Student: The target is an antibiotic biosynthesis monooxygenase from Gammaproteobacteria: MAKVVLKGHIIIPKTNRQVILDELKKHIDLTRQESGCLIFQITQDNSDADKFWVYEEFVNKEAFDLHQARVHLSDWGRVSCGVQRYYEPLIVVD

The starting binder is an antibody Fv, numbered sequentially along each chain: VH: QVQLVQSGAEVKKPGASVKVSCKAFGYSSNPPITHWVRQAPGQGLEWVGWILISSGFARYAQKFQGRVTMTRDTSISTAYMELSRLRSDDTAVYYCARHISRRYGGFASWGQGTMVTVSS VL: DIQMTQSPSSVSASVGDRVTIACQASQYSSGDLNWYQQRPGKAPQLLIYAADNLASGVPSRFSGSGSGTDFTLTINSLQPEDFATYYCQQRRDMRFTFGGGTKLEIK

Backbone model:
């Protein structure tokens, strides 16, 4: 079973930021409850208030894809459509 | 307004396979998930599975596990469902369907349906 | 998989009547319960989403209610175009299940 890692950062615009952050808290809680989620961390950059570092680990590609499908149908998915996402290619770890 | 157009009717013999296509047209955010639903003559709706368009990952109803494969070709906005080892009780209209809103779990857009007839 | 029990399987009613259709899940659902209308020879159409929200263009005579395992579709003051088959549908663990359907026929 090859673990997968997603990492990079996102830009949460000042417009509507608090609404997005409130929904992000729920998103993090729900993601961490997924049985295939190993690590799910989103951390604000020390210098750039708009920038948030993202680090995610899932037990395998199936767990990651199921997570992505859930996100597309979630309140986070709707609220975060204005968030810019800058991710490295998905990493597969044997 | 999204329009889903499916491939034409198919007549197959038991043991064969069928591949149905579903092409999306119109202005919309690219919906991330396409569902397939079937309906045998005079019967109710039966969910077959979904495919995540971005990755090609699919999840199938337990009943179809091992016989169904869902794929897509993003370059032509088309999703596919292939059902193998066909039996007479696979005779049905097969629909594709999509969500319009990410929040809503409802299937707001439906294709016109593809009749698949399995007969000896 | 969630098992969905829909009742009644058919109902005869007159224009102007009030009709109630029930849907019961075998397991708790977090409110992802949808209702569809299907006229003969047509694809289904989304009627109600998330238990009680009307889909775009759906007349206000339709309403949905319920939570947990028990859900209801109500049609107030039936119109000729409402004679169709109605299905509930629910999601759990990104798997989807339809109820068996309720055929609404003119009396």
């Amino acid at each position: 079973m090859a673990k997968v890692v997603l990492k990079g950062h996102i830009i949460i615009p000042k417009t509507n930021r608090q609404v997005i952050l409130d929904e992000l808290k729920k998103h993090i809680d729900l993601t961490r409850q997924e049985s295939g989620c190993l690590i799910f961390q989103i951390t604000q950059d020390n210098s750039d208030a708009d920038k948030f570092w993202v680090y995610e680990e899932f037990v395998n590609k199936e767990a990651f894809d199921l997570h992505q499908a859930r996100v597309h149908l979630s309140d986070w998915g709707r609220v975060s459509c204005g968030v810019q996402r800058y991710y490295e290619p998905l990493i597969v770890v044997d | 307004q999204v329009q889903l157009v499916q491939s034409g009717a198919e007549v197959k013999k038991p043991g064969a396979s069928v591949k149905v296509s579903c092409k999306a047209f119109g202005y919309s955010s690219n919906p991330p998930i396409t569902h397939w639903v079937r309906q045998a003559p005079g019967q109710g709706l039966e969910w077959v599975g979904w495919i995540l368009i971005s990755s090609g990952f699919a999840r199938y109803a337990q009943k179809f596990q091992g016989r169904v494969t869902m794929t897509r070709d993003t370059s032509i906005s088309t999703a596919y469902m292939e059902l193998s080892r066909l039996r007479s009780d696979d005779t049905a209209v097969y629909y594709c369907a999509r969500h319009i809103s990410r929040r809503y779990g409802g299937f707001a857009s439906w294709g016109q349906g593809t009749m698949v007839t399995v007969s000896s | 998989d969630i098992q969905m029990t829909q009742s009644p399987s058919s109902v005869s009613a007159s224009v102007g009547d009030r009709v109630t259709i029930a849907c019961q899940a075998s397991q708790y659902s977090s409110g992802d319960l949808n209702w569809y209308q299907q006229r003969p020879g047509k694809a289904p159409q989304l009627l109600i989403y998330a238990a009680d929200n009307l889909a775009s263009g759906v007349p206000s005579r339709f309403s949905g209610s319920g939570s947990g395992t028990d859900f209801t579709l109500t049609i107030n003051s039936l119109q000729p175009e409402d004679f169709a088959t109605y299905y509930c549908q629910q999601r759990r663990d990104m798997r989807f299940t339809f109820g068996g359907g309720t055929k609404l026929e003119i009396k």

Where does it sit?

Tutor: On a mostly helical stretch, where target L66, A69 and L73 form a hydrophobic patch between acidic E62 and D65 at one end and D75 at the other. Binder residues will carry VH or VL; all others are the target's. Every structure and outcome here is computed, not measured.

Student: What about VH S55L and R102Y with VL R91Y and M94L?

Tutor: VH S55 grazes K61 and D65, VH R102 meets H72 and G77, and both VL residues touch the patch. Predicted affinity falls. The candidate's placement is uncertain, so contacts cannot explain why.

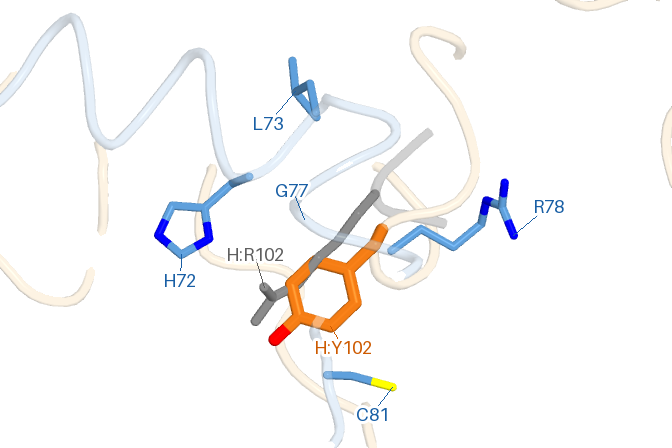
VH R102Y overlaid on the earlier pose near H72 and G77, with the old side chain gray, the new orange and target residues blue. The close-ups each come from a single predicted structure, whose polar contacts are dashed; only those that persist from model to model count as bonds in the text.

Student: And VH S54E with S101P?

Tutor: Neither serine, in CDR-H2 and CDR-H3 respectively, has a steady target contact. This candidate is predicted to bind much more tightly and becomes the running best. VH E54 hydrogen-bonds to Q68 and H72, probably because glutamate reaches farther. VH R102 leaves H72, while VH Y104 settles against L73, S74 and D75. The proline makes no lasting contact but may shape its loop; neither substitution can claim sole credit.

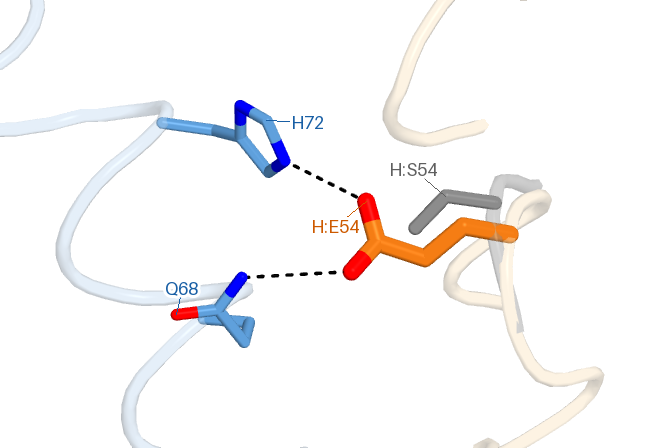
VH S54E beside Q68 and H72.

Student: How do VH F57L and Y104R fare?

Tutor: VH F57 lies against E62, D65 and L66. VH Y104 covers L73 through D75 and R78, hydrogen-bonding to R78 and the D75 backbone. The pair comes out behind in the prediction. Leucine loses E62, and VL M94 loses L66. VH R104 keeps only D75, forming a salt bridge, and VH R59 pairs with E62. Here the bridges apparently fail to repay the lost contacts.

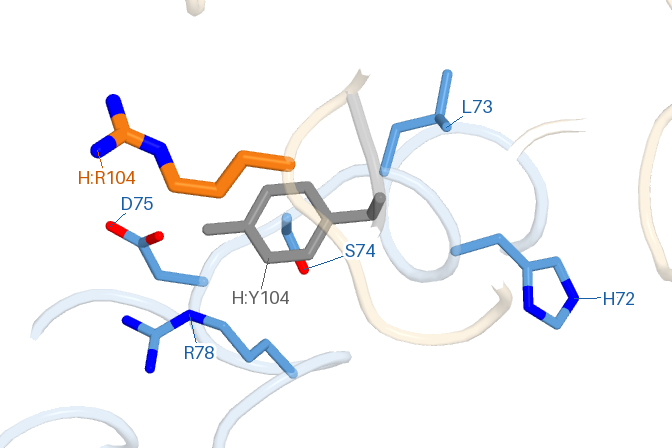
VH Y104R near L73, D75 and R78.

Student: Suppose VH P32I and W50Y join VL R91I and M94Q?

Tutor: VH P32 touches H72, while the others cover the patch, VL R91 also hydrogen-bonding to the L73 backbone. Predicted affinity falls sharply. No reliable pose emerges, though a smaller ring and a polar glutamine might cover the patch poorly.

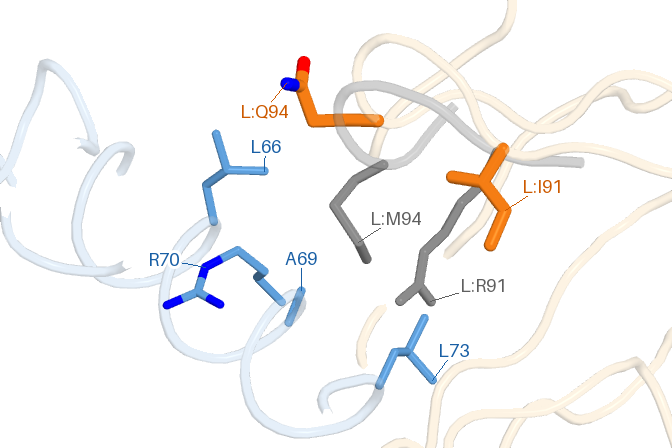
VL M94Q and R91I overlaid on the earlier pose near L66, A69 and L73.

Student: What happens with VH R59F and Y104F?

Tutor: VH R59 rests on L66, and VH Y104 hydrogen-bonds to D75 and R78. The change is computed to be unfavorable. VH F59 finds no steady partner. VH F104 retains the packing but, lacking a hydroxyl, drops the hydrogen bonds. Either loss could matter.

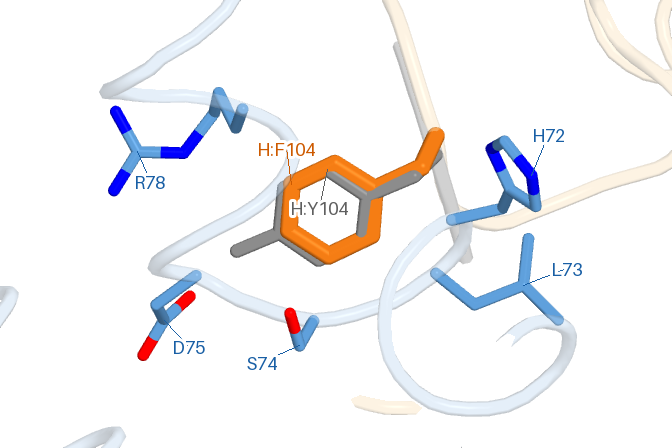
VH Y104F beside S74, D75 and R78.

Student: And VH S55G with Y104K?

Tutor: VH S55 hydrogen-bonds to D65, while the tyrosine spans L73 through D75 and R78. This candidate scores below the running best. Glycine loses the bond, and lysine holds only D75, through a salt bridge that seems insufficient compensation.

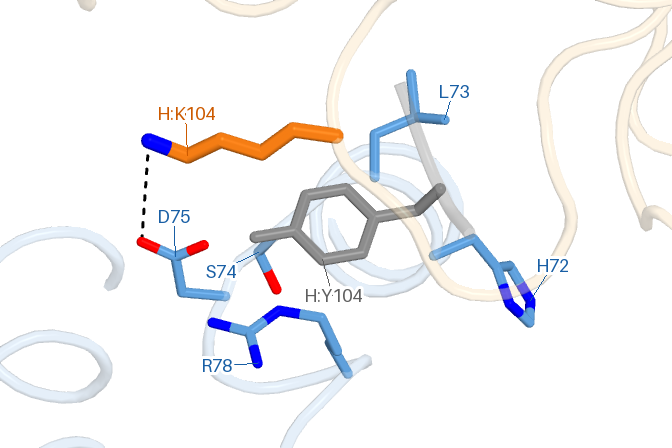
VH Y104K near D75 and R78.

Student: What of VH P32N, E54R, R102S and Y104W?

Tutor: VH P32 and E54 both engage H72, VH R102 brushes R78, and VH Y104 bonds to D75 and R78. The candidate is predicted to bind far more weakly. Its pose is unresolved, but reversing the glutamate's charge plausibly disrupts the bonds to Q68 and H72.

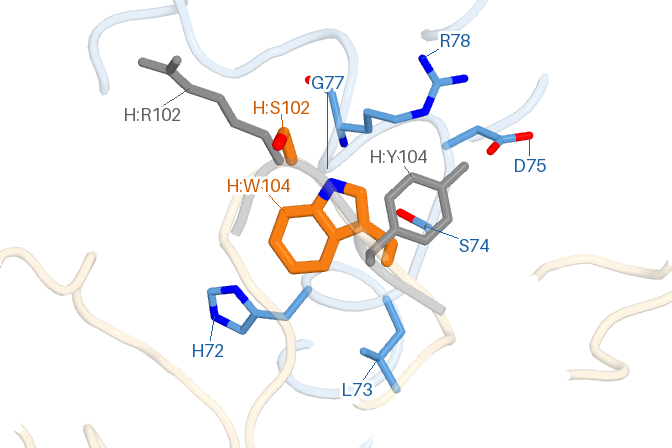
VH Y104W and R102S near H72, D75 and R78.

Student: How about VH E54S, I100S and Y104G with VL D93G?

Tutor: VH E54 bonds to Q68 and H72, and VH Y104 to D75 and R78; the others lack steady contacts. Predicted affinity falls. VH S54 loses those bonds, VH G104 only skims L73 and R78, and the others remain unengaged. Shortening the contacting side chains is the likely cost.

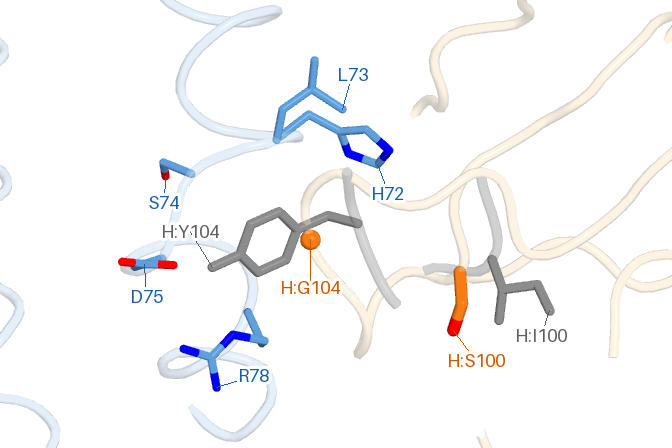
VH Y104G and I100S near L73 and R78.

Student: And VH I33M, S55H, R59K and H99F?

Tutor: VH I33 touches A69 and L73, VH S55 bonds to D65, VH R59 meets L66, and VH H99 meets L73. This set comes out far behind in the prediction. Bulkier residues may crowd the helix, although there is no dependable pose to check.

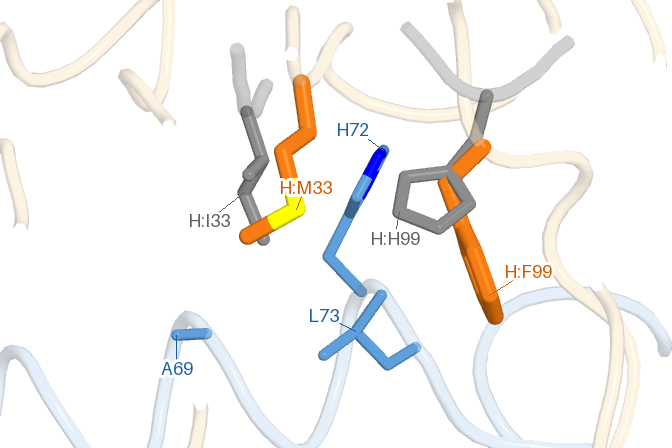
VH I33M and H99F around A69, H72 and L73.

Student: What do VH L52H and VL R91Y do?

Tutor: The leucine leans on D65; the arginine lies against L73 and bonds to its backbone. The pair is computed to be strongly unfavorable. Rigid rings might fit these places poorly, but the geometry is too uncertain to tell.

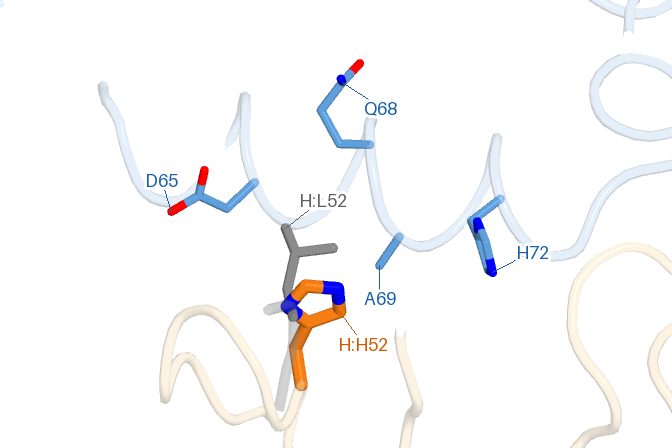
VH L52H near D65, Q68 and A69.

Student: Suppose VH W50Y, F57K and Y104I come with VL M94T?

Tutor: VH W50, VH F57 and VL M94 surround L66, and VH Y104 reaches L73 through D75. Predicted affinity falls steeply, with no trustworthy placement. Trimming so many large side chains may leave the patch exposed.

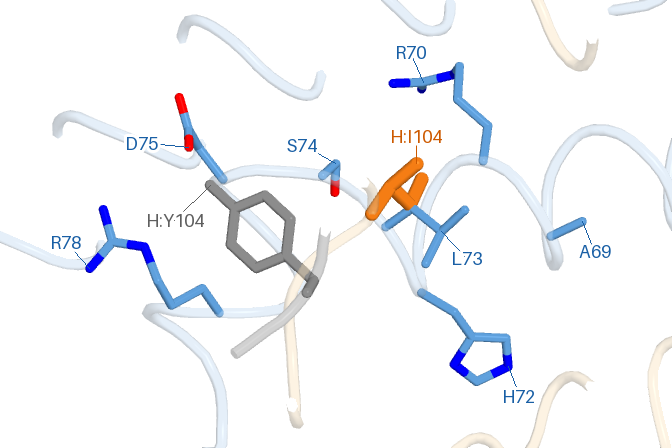
VH Y104I overlaid on the earlier pose near L73, D75 and R78.

Student: And VH I33L, L52N, R102N and Y104F?

Tutor: In order, the originals touch A69 and L73, contact D65, graze R78, and bond to D75 and R78. The candidate scores far below the running best. It cannot be placed reliably, so the missing tyrosine hydroxyl is only one suspect.

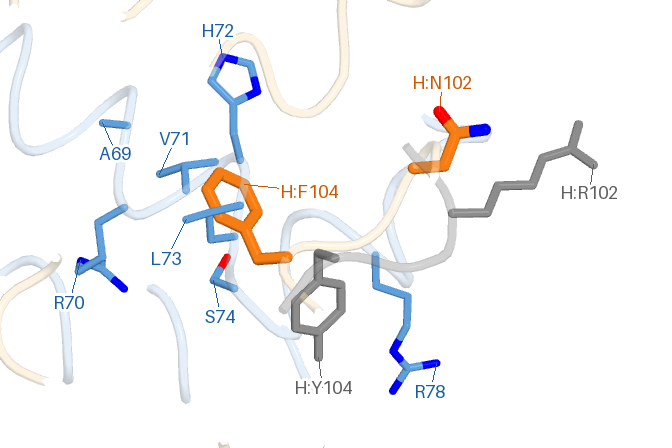
VH Y104F and R102N overlaid on the earlier pose near H72, L73 and R78.

Student: What about VH L52H, F57R, R59F and H99V?

Tutor: The first three together cover E62, D65 and L66, and VH H99 touches L73. This candidate is predicted to bind much more weakly. An arginine near acids sounds attractive, but without a settled pose the result remains unexplained.

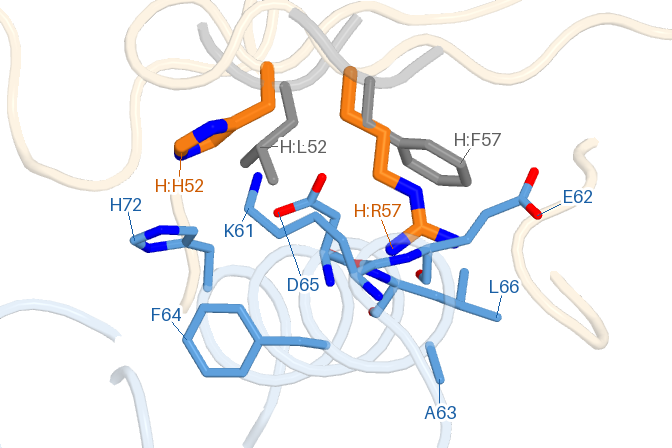
VH L52H and F57R overlaid on the earlier pose near E62, D65 and L66.

Student: How do VH L52N and Y104M compare?

Tutor: The leucine contacts D65, and the tyrosine covers L73 through D75 and R78. The pair comes out behind in the prediction. The binder shifts, with asparagine just brushing H72 and methionine keeping only R78, which suggests a looser fit at both positions.

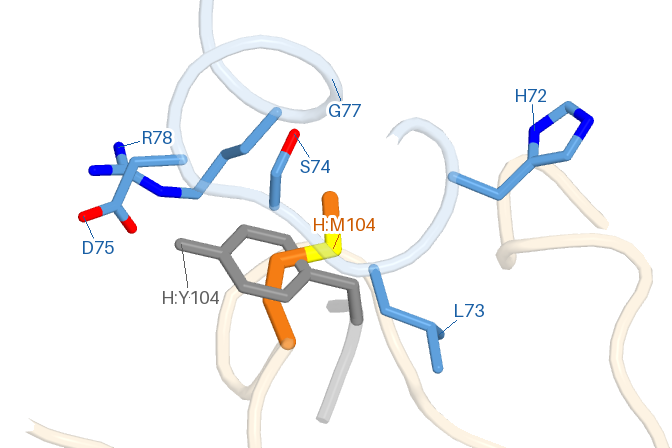
VH Y104M near D75, G77 and R78.

Student: And VH E54S with Y104W?

Tutor: The glutamate hydrogen-bonds to Q68 and H72, the tyrosine to D75 and R78. Predicted affinity falls a long way. Serine has no steady contact, while tryptophan lies against L73, G77 and R78 without hydrogen bonds. A larger ring apparently cannot replace the polar contacts lost at both positions.

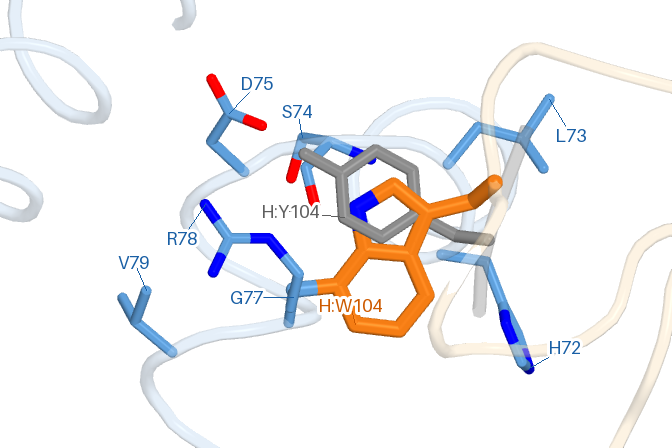
VH Y104W beside L73, G77 and R78.

Student: What happens with VH P32G and G105S?

Tutor: VH P32, in CDR-H1, rests on H72, and VH G105 grazes L73. Predicted affinity rises, and both substitutions join the running best. Glycine only skims H72, and serine likewise L73. VH Y104 loses its packing, and VH R102 approaches the like-charged R85. These contacts don't explain the gain; altered loop flexibility is one possibility.

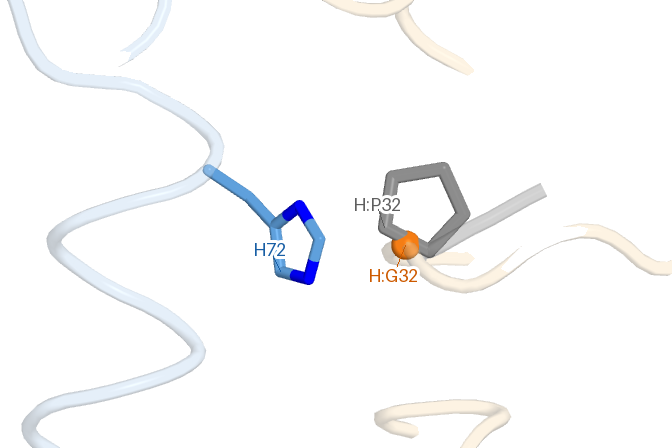
VH P32G beside H72.

Student: And VH F57L, R59K, H99N and Y104R?

Tutor: VH F57 covers E62, D65 and L66, VH R59 touches L66, VH H99 touches L73, and VH Y104 now has no steady partner. The candidate comes out ahead in the prediction, and all four are kept. Leucine preserves the ring's contacts, lysine forms a salt bridge with E62, and arginine forms one with D75. Asparagine retains L73 and hydrogen-bonds to the H72 backbone, as does the backbone of VH R102.

VH F57L and Y104R scored below the running best earlier. Perhaps the difference is that arginine now replaces an idle tyrosine, though no substitution is isolated.

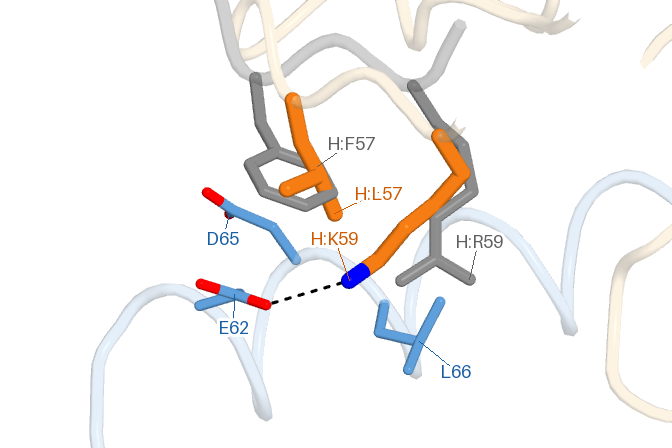
VH F57L and R59K beside E62, D65 and L66.

Student: Which design is best overall?

Tutor: That last candidate, predicted to bind far more tightly than the start, with a confidently modelled interface. It carries VH P32G, S54E, F57L, R59K, H99N, S101P, Y104R and G105S: VH: QVQLVQSGAEVKKPGASVKVSCKAFGYSSNPGITHWVRQAPGQGLEWVGWILIESGLAKYAQKFQGRVTMTRDTSISTAYMELSRLRSDDTAVYYCARNIPRRRSGFASWGQGTMVTVSS VL: DIQMTQSPSSVSASVGDRVTIACQASQYSSGDLNWYQQRPGKAPQLLIYAADNLASGVPSRFSGSGSGTDFTLTINSLQPEDFATYYCQQRRDMRFTFGGGTKLEIK

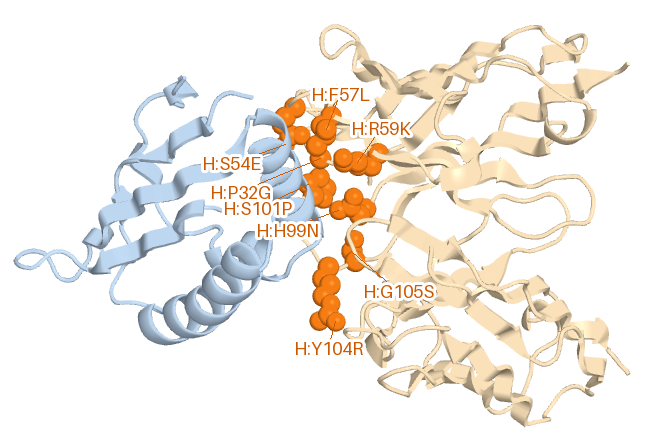
The final complex, with the target pale blue, the binder pale orange and changed side chains as orange spheres.

Student: So what does this target want from a binder?

Tutor: The predictions favor a hydrophobic center with polar partners around it. VH I33, W50 and L57, with VL M94 and F96, cover the L66, A69 and L73 patch, and VL R91 also lies against L73. VH L52 meets D65 and A69.

Around them, the models favor a glutamate at VH 54 reaching H72, a small hydroxyl at VH 55 for D65, and hydrogen bonds to H72 from VH N99 and the CDR-H3 backbone. Positive side chains at VH 59 and 104 pair with E62 and D75 at opposite ends.

They discourage shortening or reversing the charge of VH E54, putting polar residues at VH 52 or VL 94, replacing VL R91, and trading a well-engaged tyrosine for a lone salt bridge. All of this is inferred from grouped substitutions, whose predicted value can change with their neighbors.